# Minibinder edits against a Bacteroidales Arm DNA-binding domain-containing protein

The target is an Arm DNA-binding domain-containing protein from Bacteroidales, possibly just one domain of it.

Target sequence: MARSTFKVLFYVNGSKEKNGIVPIMGRVTINGTVAQFSCKQNIPKALWDVKGNRAKGKSQGARDINLALDNIKAQIIKHYQKLSDREAFVTAEMVRNAYQGIGSEYETLIRAFDKDCANFLKRVGKDRTIGTYKVMMRARNYVAASAVRWDC

Starting binder sequence: SVKDAIKQAIRSLEKAIILLKKLFKMQGDLTDKMKKDFKEIKEFLKKYRKRLNNSDDEDEQYKISDEFAEEFDVLLKKLMKHHEEYRKKKAS

Structure prediction before any mutation:
């Protein structure tokens, strides 16, 4: 298989600080594509090891956060492996979407939509329905671009 | 039939719009302005589905298809513009 760069990184969103508490974010990087997601975890800013990208210290709170992050990373890796087994190339958006439960819905929609576009063109002819076909393709391409970030 | 083909196109676009809204919501990109855009698109698709269902003439159905395409494209591009504006603000 092609060698690919795959990295999962956790960080805090300092712009969303409330009373010294910041949310933890995740970032997936695959071959120059990037996708970000909320880990749905919060942490005292003082407890975050910026250099290490994890909670610091040995407190129960630190251990609980780091266990949650390890579990999230394992889930991301699992989705990357599954997608890599069936796709010629995998983007960070595809992995993030799969982790968030939307990837299967996206795959089903795109497959059905491409079939519908082809059938539409066959049933009504090119000359009289090209406008409707064009907007179908524009919507399809916009969904695809929104699900897959090509130039973050 | 022409009627059935256009009905399926509208139905396909409805599904695409629903998924697109879900994607933006999960990405944290769904603003109040975009929620209004999605509502407007949903009402537009409903209006044209009804209008098409009430048509019996093929020439009328082709006219409906042309009008649908033109108006849908305007609405979709408005959503795309609002989304791009938000992404630029978010990135800065």
């Amino acid at each position: 298989m092609a060698r690919s760069t795959f990295k999962v990184l956790f960080y805090v969103n300092g712009s969303k600080e409330k009373n010294g508490i910041v949310p933890i974010m995740g970032r997936v990087t695959i071959n120059g594509t990037v996708a970000q997601f909320s880990c749905k975890q919060n942490i005292p800013k003082a407890l975050w090891d910026v250099k290490g990208n994890r909670a610091k210290g040995k407190s129960q709170g630190a251990r609980d956060i780091n266990l949650a992050l390890d579990n999230i990373k394992a889930q991301i890796i699992k989705h990357y492996q599954k997608l890599s087994d069936r796709e010629a190339f995998v983007t960070a958006e595809m992995v993030r979407n799969a982790y968030q439960g939307i990837g299967s819905e996206y795959e089903t929609l795109i497959r059905a939509f491409d079939k519908d576009c082809a059938n539409f063109l066959k049933r009504v002819g090119k000359d009289r329905t090209i406008g409707t076909y064009k907007v179908m393709m524009r919507a399809r391409n916009y969904v695809a671009a929104s699900a897959v970030r090509w130039d973050c | 039939s022409v009627k059935d083909a256009i009905k399926q196109a509208i139905r396909s676009l409805e599904k695409a719009i629903i998924l697109l809204k879900k994607l933006f919501k999960m990405q944290g990109d769904l603003t109040d302005k975009m929620k209004k855009d999605f509502k407007e698109i949903k009402e537009f698709l409903k209006k044209y589905r009804k209008r098409l269902n009430n048509s019996d003439d093929e020439d009328e159905q082709y006219k409906i298809s042309d009008e649908f395409a033109e108006e849908f494209d305007v609405l979709l591009k408005k959503l795309m513009k609002h989304h791009e504006e938000y992404r630029k603000k978010k990135a800065s």

All structures here are predicted, and each effect comes from comparing computed interfaces rather than from measurement.

Mutant 1. The edit is alanine 16 to phenylalanine, in the binder's first helix, where the alanine packs against the target's Phe113. The change is predicted to destabilize the complex relative to the starting design, which is kept. Phe16 reaches the target's Leu109, Ile110, Phe113, Ala139, Arg140 and Val143, and the binder's Arg87 now meets the target's Arg149. Added contact does not explain a loss, but the rigid ring may be too bulky for this mostly hydrophobic site.

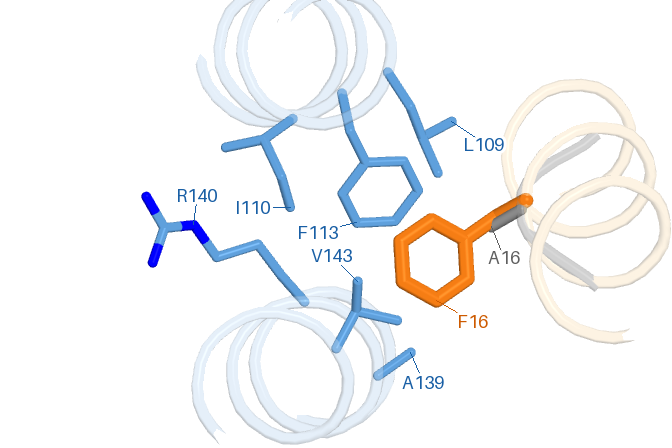
Alanine 16 to phenylalanine, with the old side chain in gray, the new one in orange, and target residues including Leu109, Phe113 and Val143 in blue. These views use one predicted model apiece and draw its polar contacts as dashes; the text goes by what most predictions agree on, which may be fewer bonds.

Mutant 2. The binder's third helix takes the edit leucine 79 to arginine, at a residue that only grazes the target's Tyr142. This is predicted to destabilize the complex, and it is dropped. Arg79 makes equally little contact, but the binder shifts: its Ala5 leaves the target's Phe120 and Arg123 for Arg128, and its Ser12 stops packing against the target's Asp116. The effect is probably indirect, with the new charge altering how the helices sit.

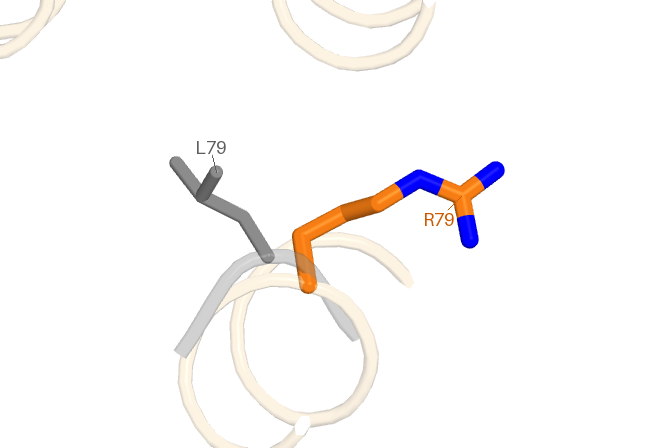
Leucine 79 to arginine, with no target residue near enough to be drawn.

Mutant 3. Two edits fall in the binder's third helix, phenylalanine 68 to leucine and phenylalanine 72 to tyrosine. Phe68 brushes the target's Thr132, and Phe72 rests on its Val135. The pair is predicted to destabilize the complex severely and is discarded. The mutant cannot be placed reliably on the target. A hydroxyl in a nonpolar spot or looser packing within the binder could be responsible, but the edits cannot be separated.

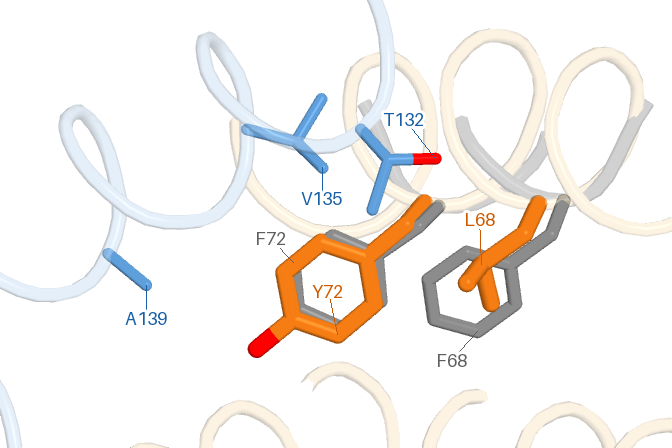
Phenylalanine 68 to leucine and phenylalanine 72 to tyrosine, beside the target's Thr132, Val135 and Ala139.

Mutant 4. The edit is aspartate 59 to tyrosine, in the binder's third helix, where the aspartate has only marginal contact with the target's Arg128. Predicted stability is essentially unchanged, so Asp59 stays. The tyrosine finds no lasting partner, suggesting that neither a charge nor a ring contributes much at this edge.

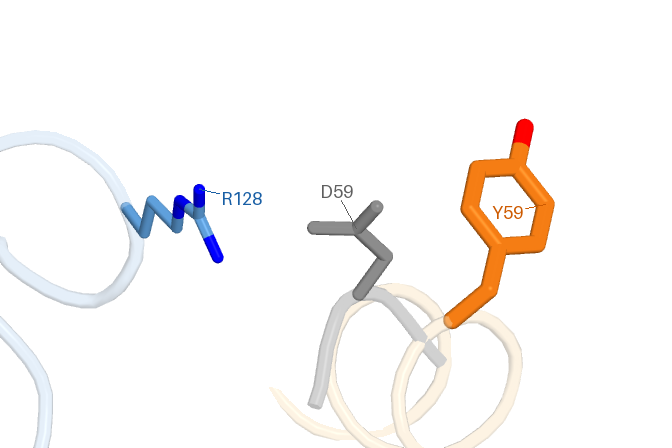
Aspartate 59 to tyrosine, near the target's Arg128.

Mutant 5. This mutant combines methionine 26 to threonine in the binder's first helix with alanine 69 to methionine in its third. Met26 packs against the target's Gln100 and Ile102, while Ala69 lies against its Gly131 and Val135. Together the edits are predicted to destabilize the complex, and neither is kept. No dependable binding arrangement emerges. Threonine may be too short to replace methionine, or Met69 may crowd a place where the helices approach closely.

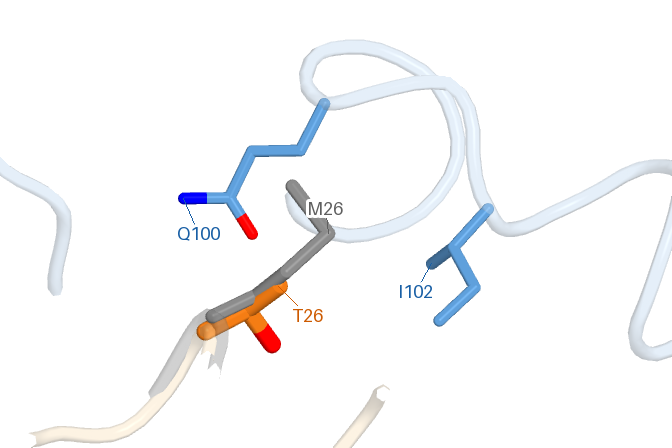
Methionine 26 to threonine, with the target's Gln100 and Ile102.

Mutant 6. The edit is leucine 13 to alanine, in the binder's first helix, where the leucine sits among the target's Phe113, Val135 and Met136. The prediction is a strongly destabilized complex, so Leu13 stays. The binder's placement becomes uncertain. Because this edit stands alone, it marks the leucine as a likely anchor, filling a hydrophobic space that a methyl group cannot.

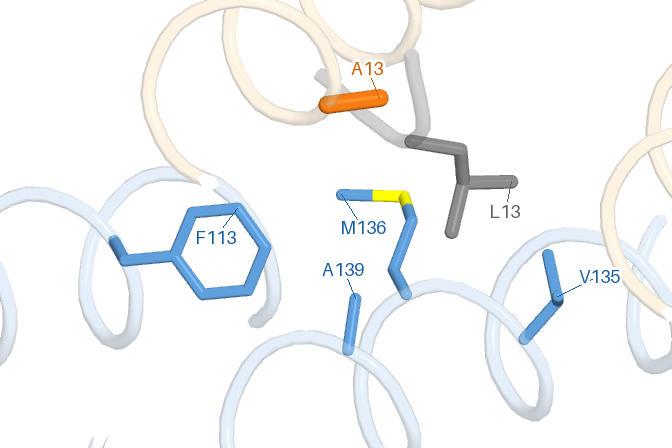
Leucine 13 to alanine, among the target's Phe113, Val135, Met136 and Ala139.

Mutant 7. The binder's first helix receives aspartate 4 to asparagine and leucine 13 to arginine. Asp4 just reaches the target's Arg123, and Leu13 packs against its Phe113, Val135 and Met136. This pair is predicted to destabilize the complex greatly and is set aside. There is no reliable model of the bound state. Putting a charge in the leucine's hydrophobic site is the likelier cause given mutant 6, although a contribution from Asn4 cannot be excluded.

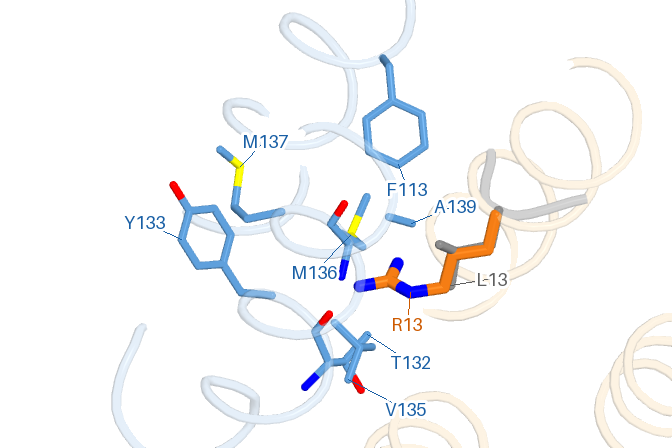
Leucine 13 to arginine, with target residues including Phe113, Val135 and Met136.

Mutant 8. The edit is alanine 9 to glycine, in the binder's first helix, where the methyl group touches the target's Phe120 and Met136. Removing it is predicted to destabilize the complex, so the alanine is retained. Gly9 keeps only faint contact with Met136, and the binder's Phe24 loses the target's Ser146. Lost packing and glycine's poor helix propensity are both plausible reasons.

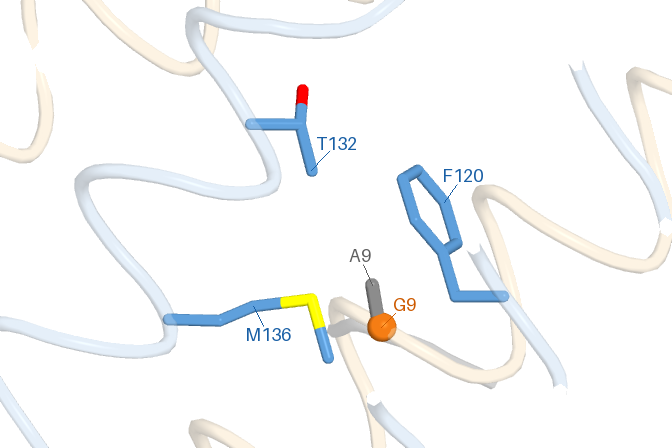
Alanine 9 to glycine, near the target's Phe120, Thr132 and Met136.

Mutant 9. The edits are serine 12 to alanine and leucine 20 to tyrosine, both in the binder's first helix. Ser12 packs against the target's Phe113 and Asp116 and hydrogen bonds to the latter, while Leu20 contacts the target's Tyr142 and Val143. A large destabilization of the complex is predicted, and both edits are dropped. The mutant has no well-defined position on the target. The missing hydrogen bond, an oversized ring at position 20, or both could account for this.

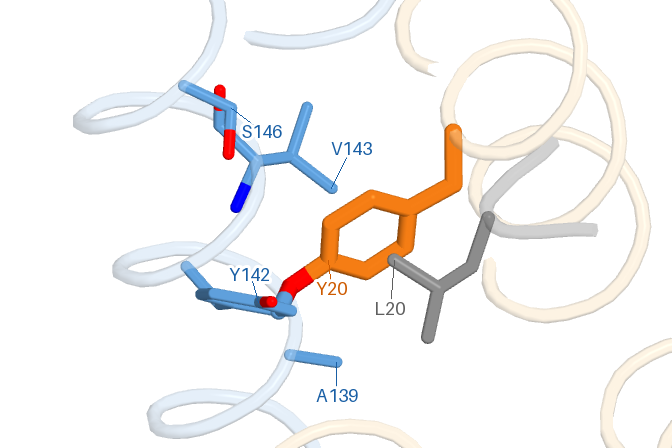
Leucine 20 to tyrosine, beside the target's Ala139, Tyr142, Val143 and Ser146.

Mutant 10. The edit is alanine 16 to leucine, at the position in the binder's first helix that touches the target's Phe113. It is predicted to stabilize the complex, and this mutant becomes the best design so far. Leu16 contacts the target's Leu109, Phe113, Ala139, Arg140 and Val143. Elsewhere, the binder's Lys22 and Phe72 pick up the target's Ile102 and Ala139 respectively, while its Gln8 loses a hydrogen bond to the target's Asp116. Leucine seems to fill space that alanine leaves empty, without the crowding suspected for phenylalanine.

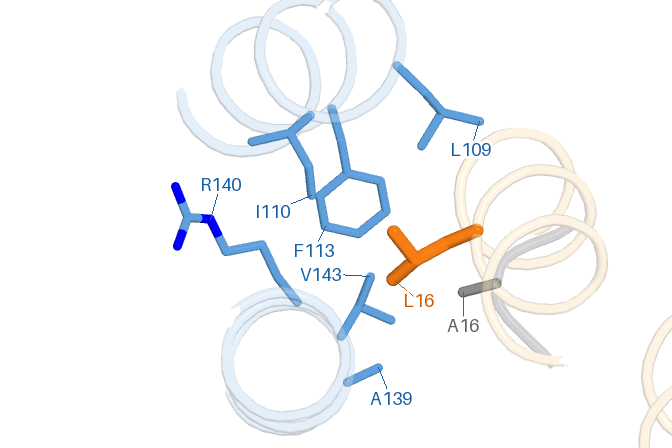
Alanine 16 to leucine, among target residues including Leu109, Phe113, Ala139 and Val143.

Mutant 11. Built on the Leu16 design, this mutant pairs leucine 23 to valine in the binder's first helix with leucine 79 to tyrosine in its third. Leu23 packs against the target's Ile102, Ala147 and Trp150, and Leu79 skims its Tyr142. The combination is predicted to destabilize the complex and is not kept. Val23 only brushes the target's Ile102, Ser146 and Ala147, Tyr79 adds no real contact, and the binder's Phe72 loses the target's Ala139. Valine's shorter reach is a plausible cause, but position 79 was also sensitive in mutant 2.

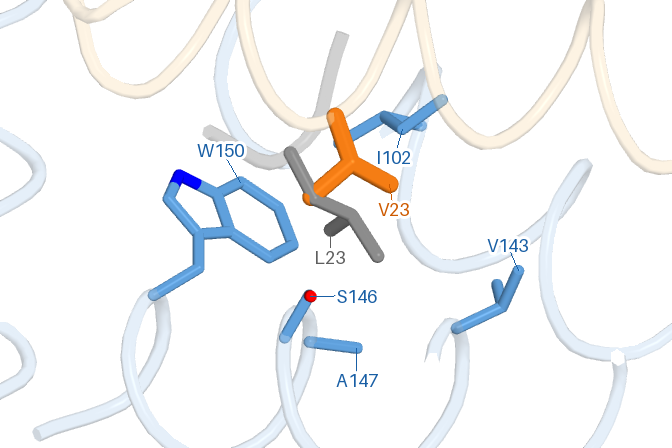
Leucine 23 to valine, with target residues including Ile102, Ala147 and Trp150.

Mutant 12. The edits are serine 12 to lysine and leucine 19 to phenylalanine, both in the binder's first helix. Ser12 touches the target's Phe113 and hydrogen bonds to its Asp116, while Leu19 lies against its Ile102, Glu105, Tyr106 and Leu109. The pair is predicted to stabilize the complex, so both join Leu16 in the best design so far. Lys12 forms a salt bridge with Asp116, and Phe19 keeps the leucine's partners while adding the target's Val143. The binder's Ala5 and Ala9 leave the target's Phe120, and its Val2, Ala5 and Tyr62 make new contacts with the target's loop from Lys126 to Arg128. Charge pairing, fuller hydrophobic packing or both may supply the gain.

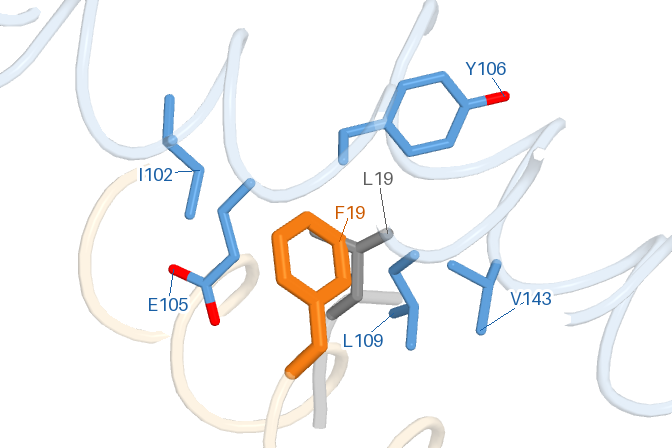
Leucine 19 to phenylalanine, with the target's Ile102, Glu105, Tyr106, Leu109 and Val143.

Mutant 13. The edit is glutamine 27 to asparagine, late in the binder's first helix, where the glutamine hydrogen bonds to the backbone of the target's Ser146. The complex is predicted to be about as stable as the best design so far, which keeps Gln27. Asn27 loses that bond, and its own backbone bonds to the target's Lys78. The original bond appears to be replaceable or minor.

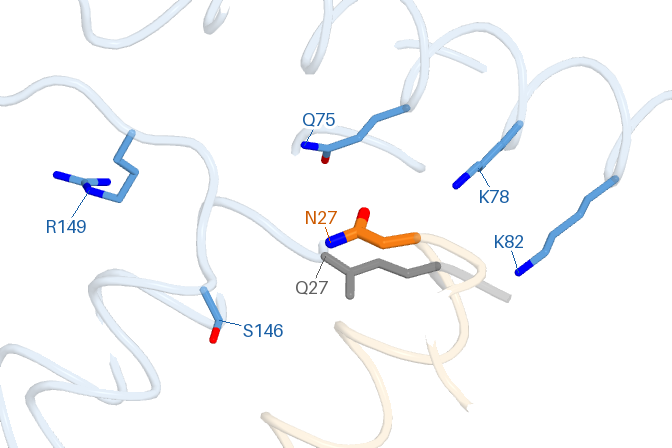
Glutamine 27 to asparagine, near target residues including Lys78 and Ser146.

Mutant 14. The edit is lysine 12 to asparagine, at the binder residue that packs against the target's Phe113 and forms a salt bridge with its Asp116. No appreciable change in stability is predicted, and Lys12 stays. Asn12 still touches Phe113 and hydrogen bonds to Asp116, so a neutral polar partner seems sufficient. This hints that Phe19 mattered in mutant 12, though that edit is not tested alone.

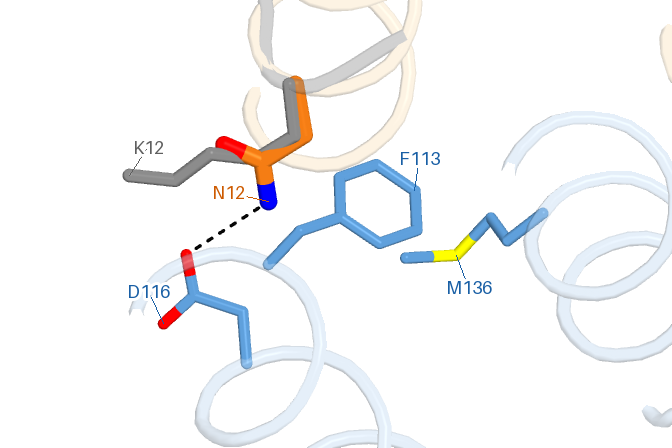
Lysine 12 to asparagine, with the target's Phe113, Asp116 and Met136.

Mutant 15. The binder's third helix takes alanine 69 to phenylalanine and leucine 76 to arginine. Ala69 lies against the target's Gly131 and Val135, and Leu76 against its Arg138 and Ala139. These edits are predicted to destabilize the complex sharply and are discarded. No trustworthy bound arrangement is found. Bulk at position 69 is suspect, as in mutant 5, but Arg76 would also put a positive charge beside the target's Arg138.

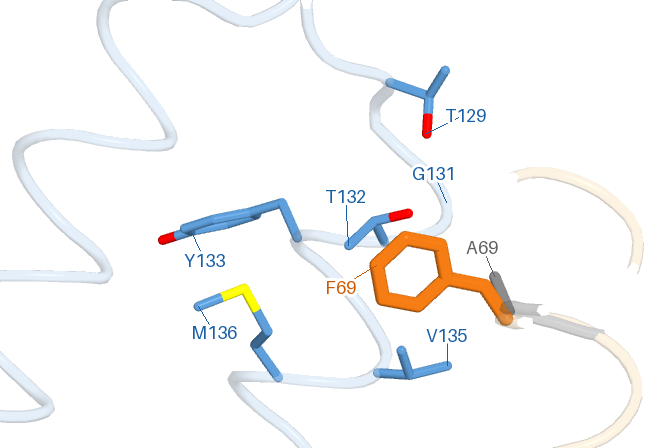
Alanine 69 to phenylalanine, with target residues including Gly131, Thr132 and Val135.

Mutant 16. Here glutamine 27 to asparagine is combined with leucine 45 to phenylalanine, in the binder's second helix. Gln27 bonds to the backbone of the target's Ser146, while Leu45 has no regular contact with the target. The predicted effect is neutral, and neither edit is adopted. Neither new residue holds a target contact, and the binder's Ala9 loses the target's Met136. With the Lys78 bond of mutant 13 also absent, hydrogen bonding at position 27 looks dispensable.

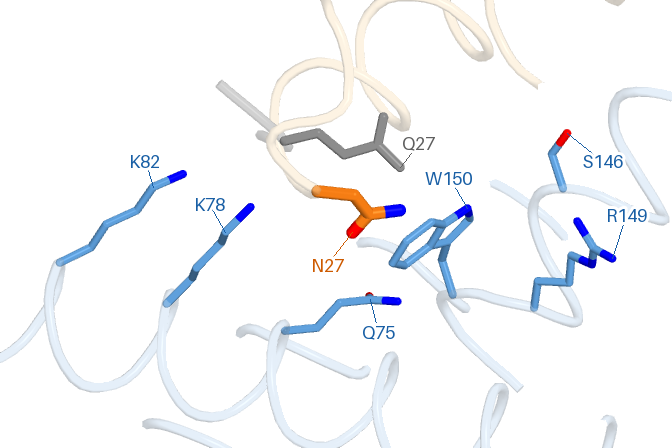
Glutamine 27 to asparagine, with target residues including Lys78, Ser146 and Arg149.

Mutant 17. The edit is lysine 77 to methionine, in the binder's third helix, where the lysine lies against the target's similarly charged Arg138. Predicted stability hardly moves, so Lys77 remains. Met77 makes no persistent target contact, while the binder's Leu79 settles against the target's Tyr142. The repulsion may be weak, or its relief may be offset by lost packing.

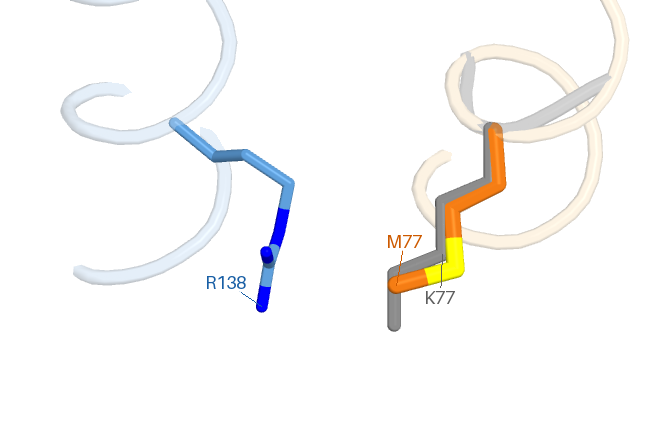
Lysine 77 to methionine, near the target's Arg138.

Mutant 18. The edit is lysine 15 to arginine, in the binder's first helix, where the lysine makes glancing contact with the target's Leu109. It is predicted neither to stabilize nor to destabilize the complex, and it is not carried forward. Arg15 touches Leu109 just as lightly, as might be expected of a charge-preserving edit at the rim.

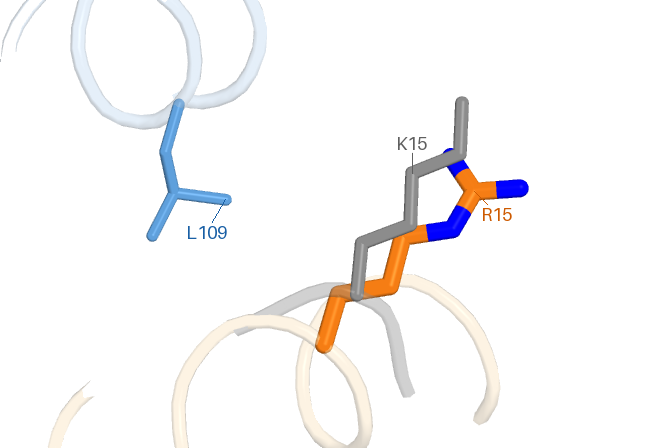
Lysine 15 to arginine, beside the target's Leu109.

The best design overall is mutant 12, carrying alanine 16 to leucine, serine 12 to lysine and leucine 19 to phenylalanine. Its interface is modelled with confidence, and its complex is predicted to be far more stable than that of the starting design.

Final binder sequence: SVKDAIKQAIRKLEKLIIFLKKLFKMQGDLTDKMKKDFKEIKEFLKKYRKRLNNSDDEDEQYKISDEFAEEFDVLLKKLMKHHEEYRKKKAS

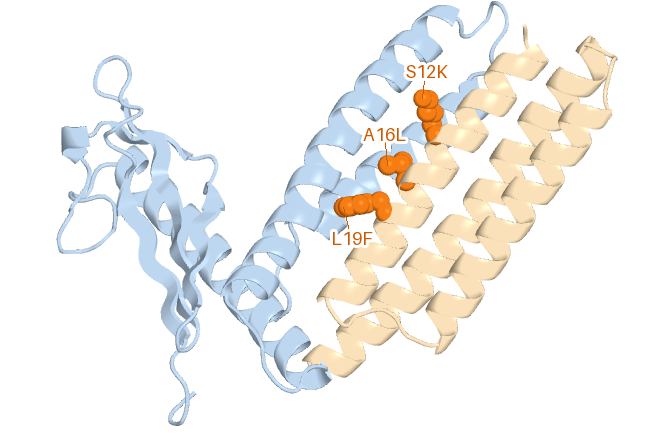
The whole final complex, with the target in pale blue, the binder in pale orange and the side chains that differ from the start as orange spheres.

The predictions favor a binder whose first helix lays well-fitted hydrophobic side chains against the target's helices. The clearest evidence is for leucine at binder position 13, against the target's Phe113 and Met136, and leucine at 16, between its Leu109, Phe113, Ala139 and Val143. Alanine is favored over glycine at 9. Phe19, Leu20 and Leu23 extend the binder's hydrophobic strip toward the target's Ile102, Tyr142 and Ala147, though their support comes from paired edits. At position 12, either lysine or asparagine serves as a partner for the target's Asp116.

On the binder's third helix, paired edits tentatively favor a small residue at 69, facing the target's Gly131, and nonpolar residues at 72 and 76, facing its Val135 and Ala139. The predictions argue against shrinking or charging Leu13, placing phenylalanine at 16 and placing arginine at 79. The edits tried at binder positions 15, 27, 45, 59 and 77 make little predicted difference.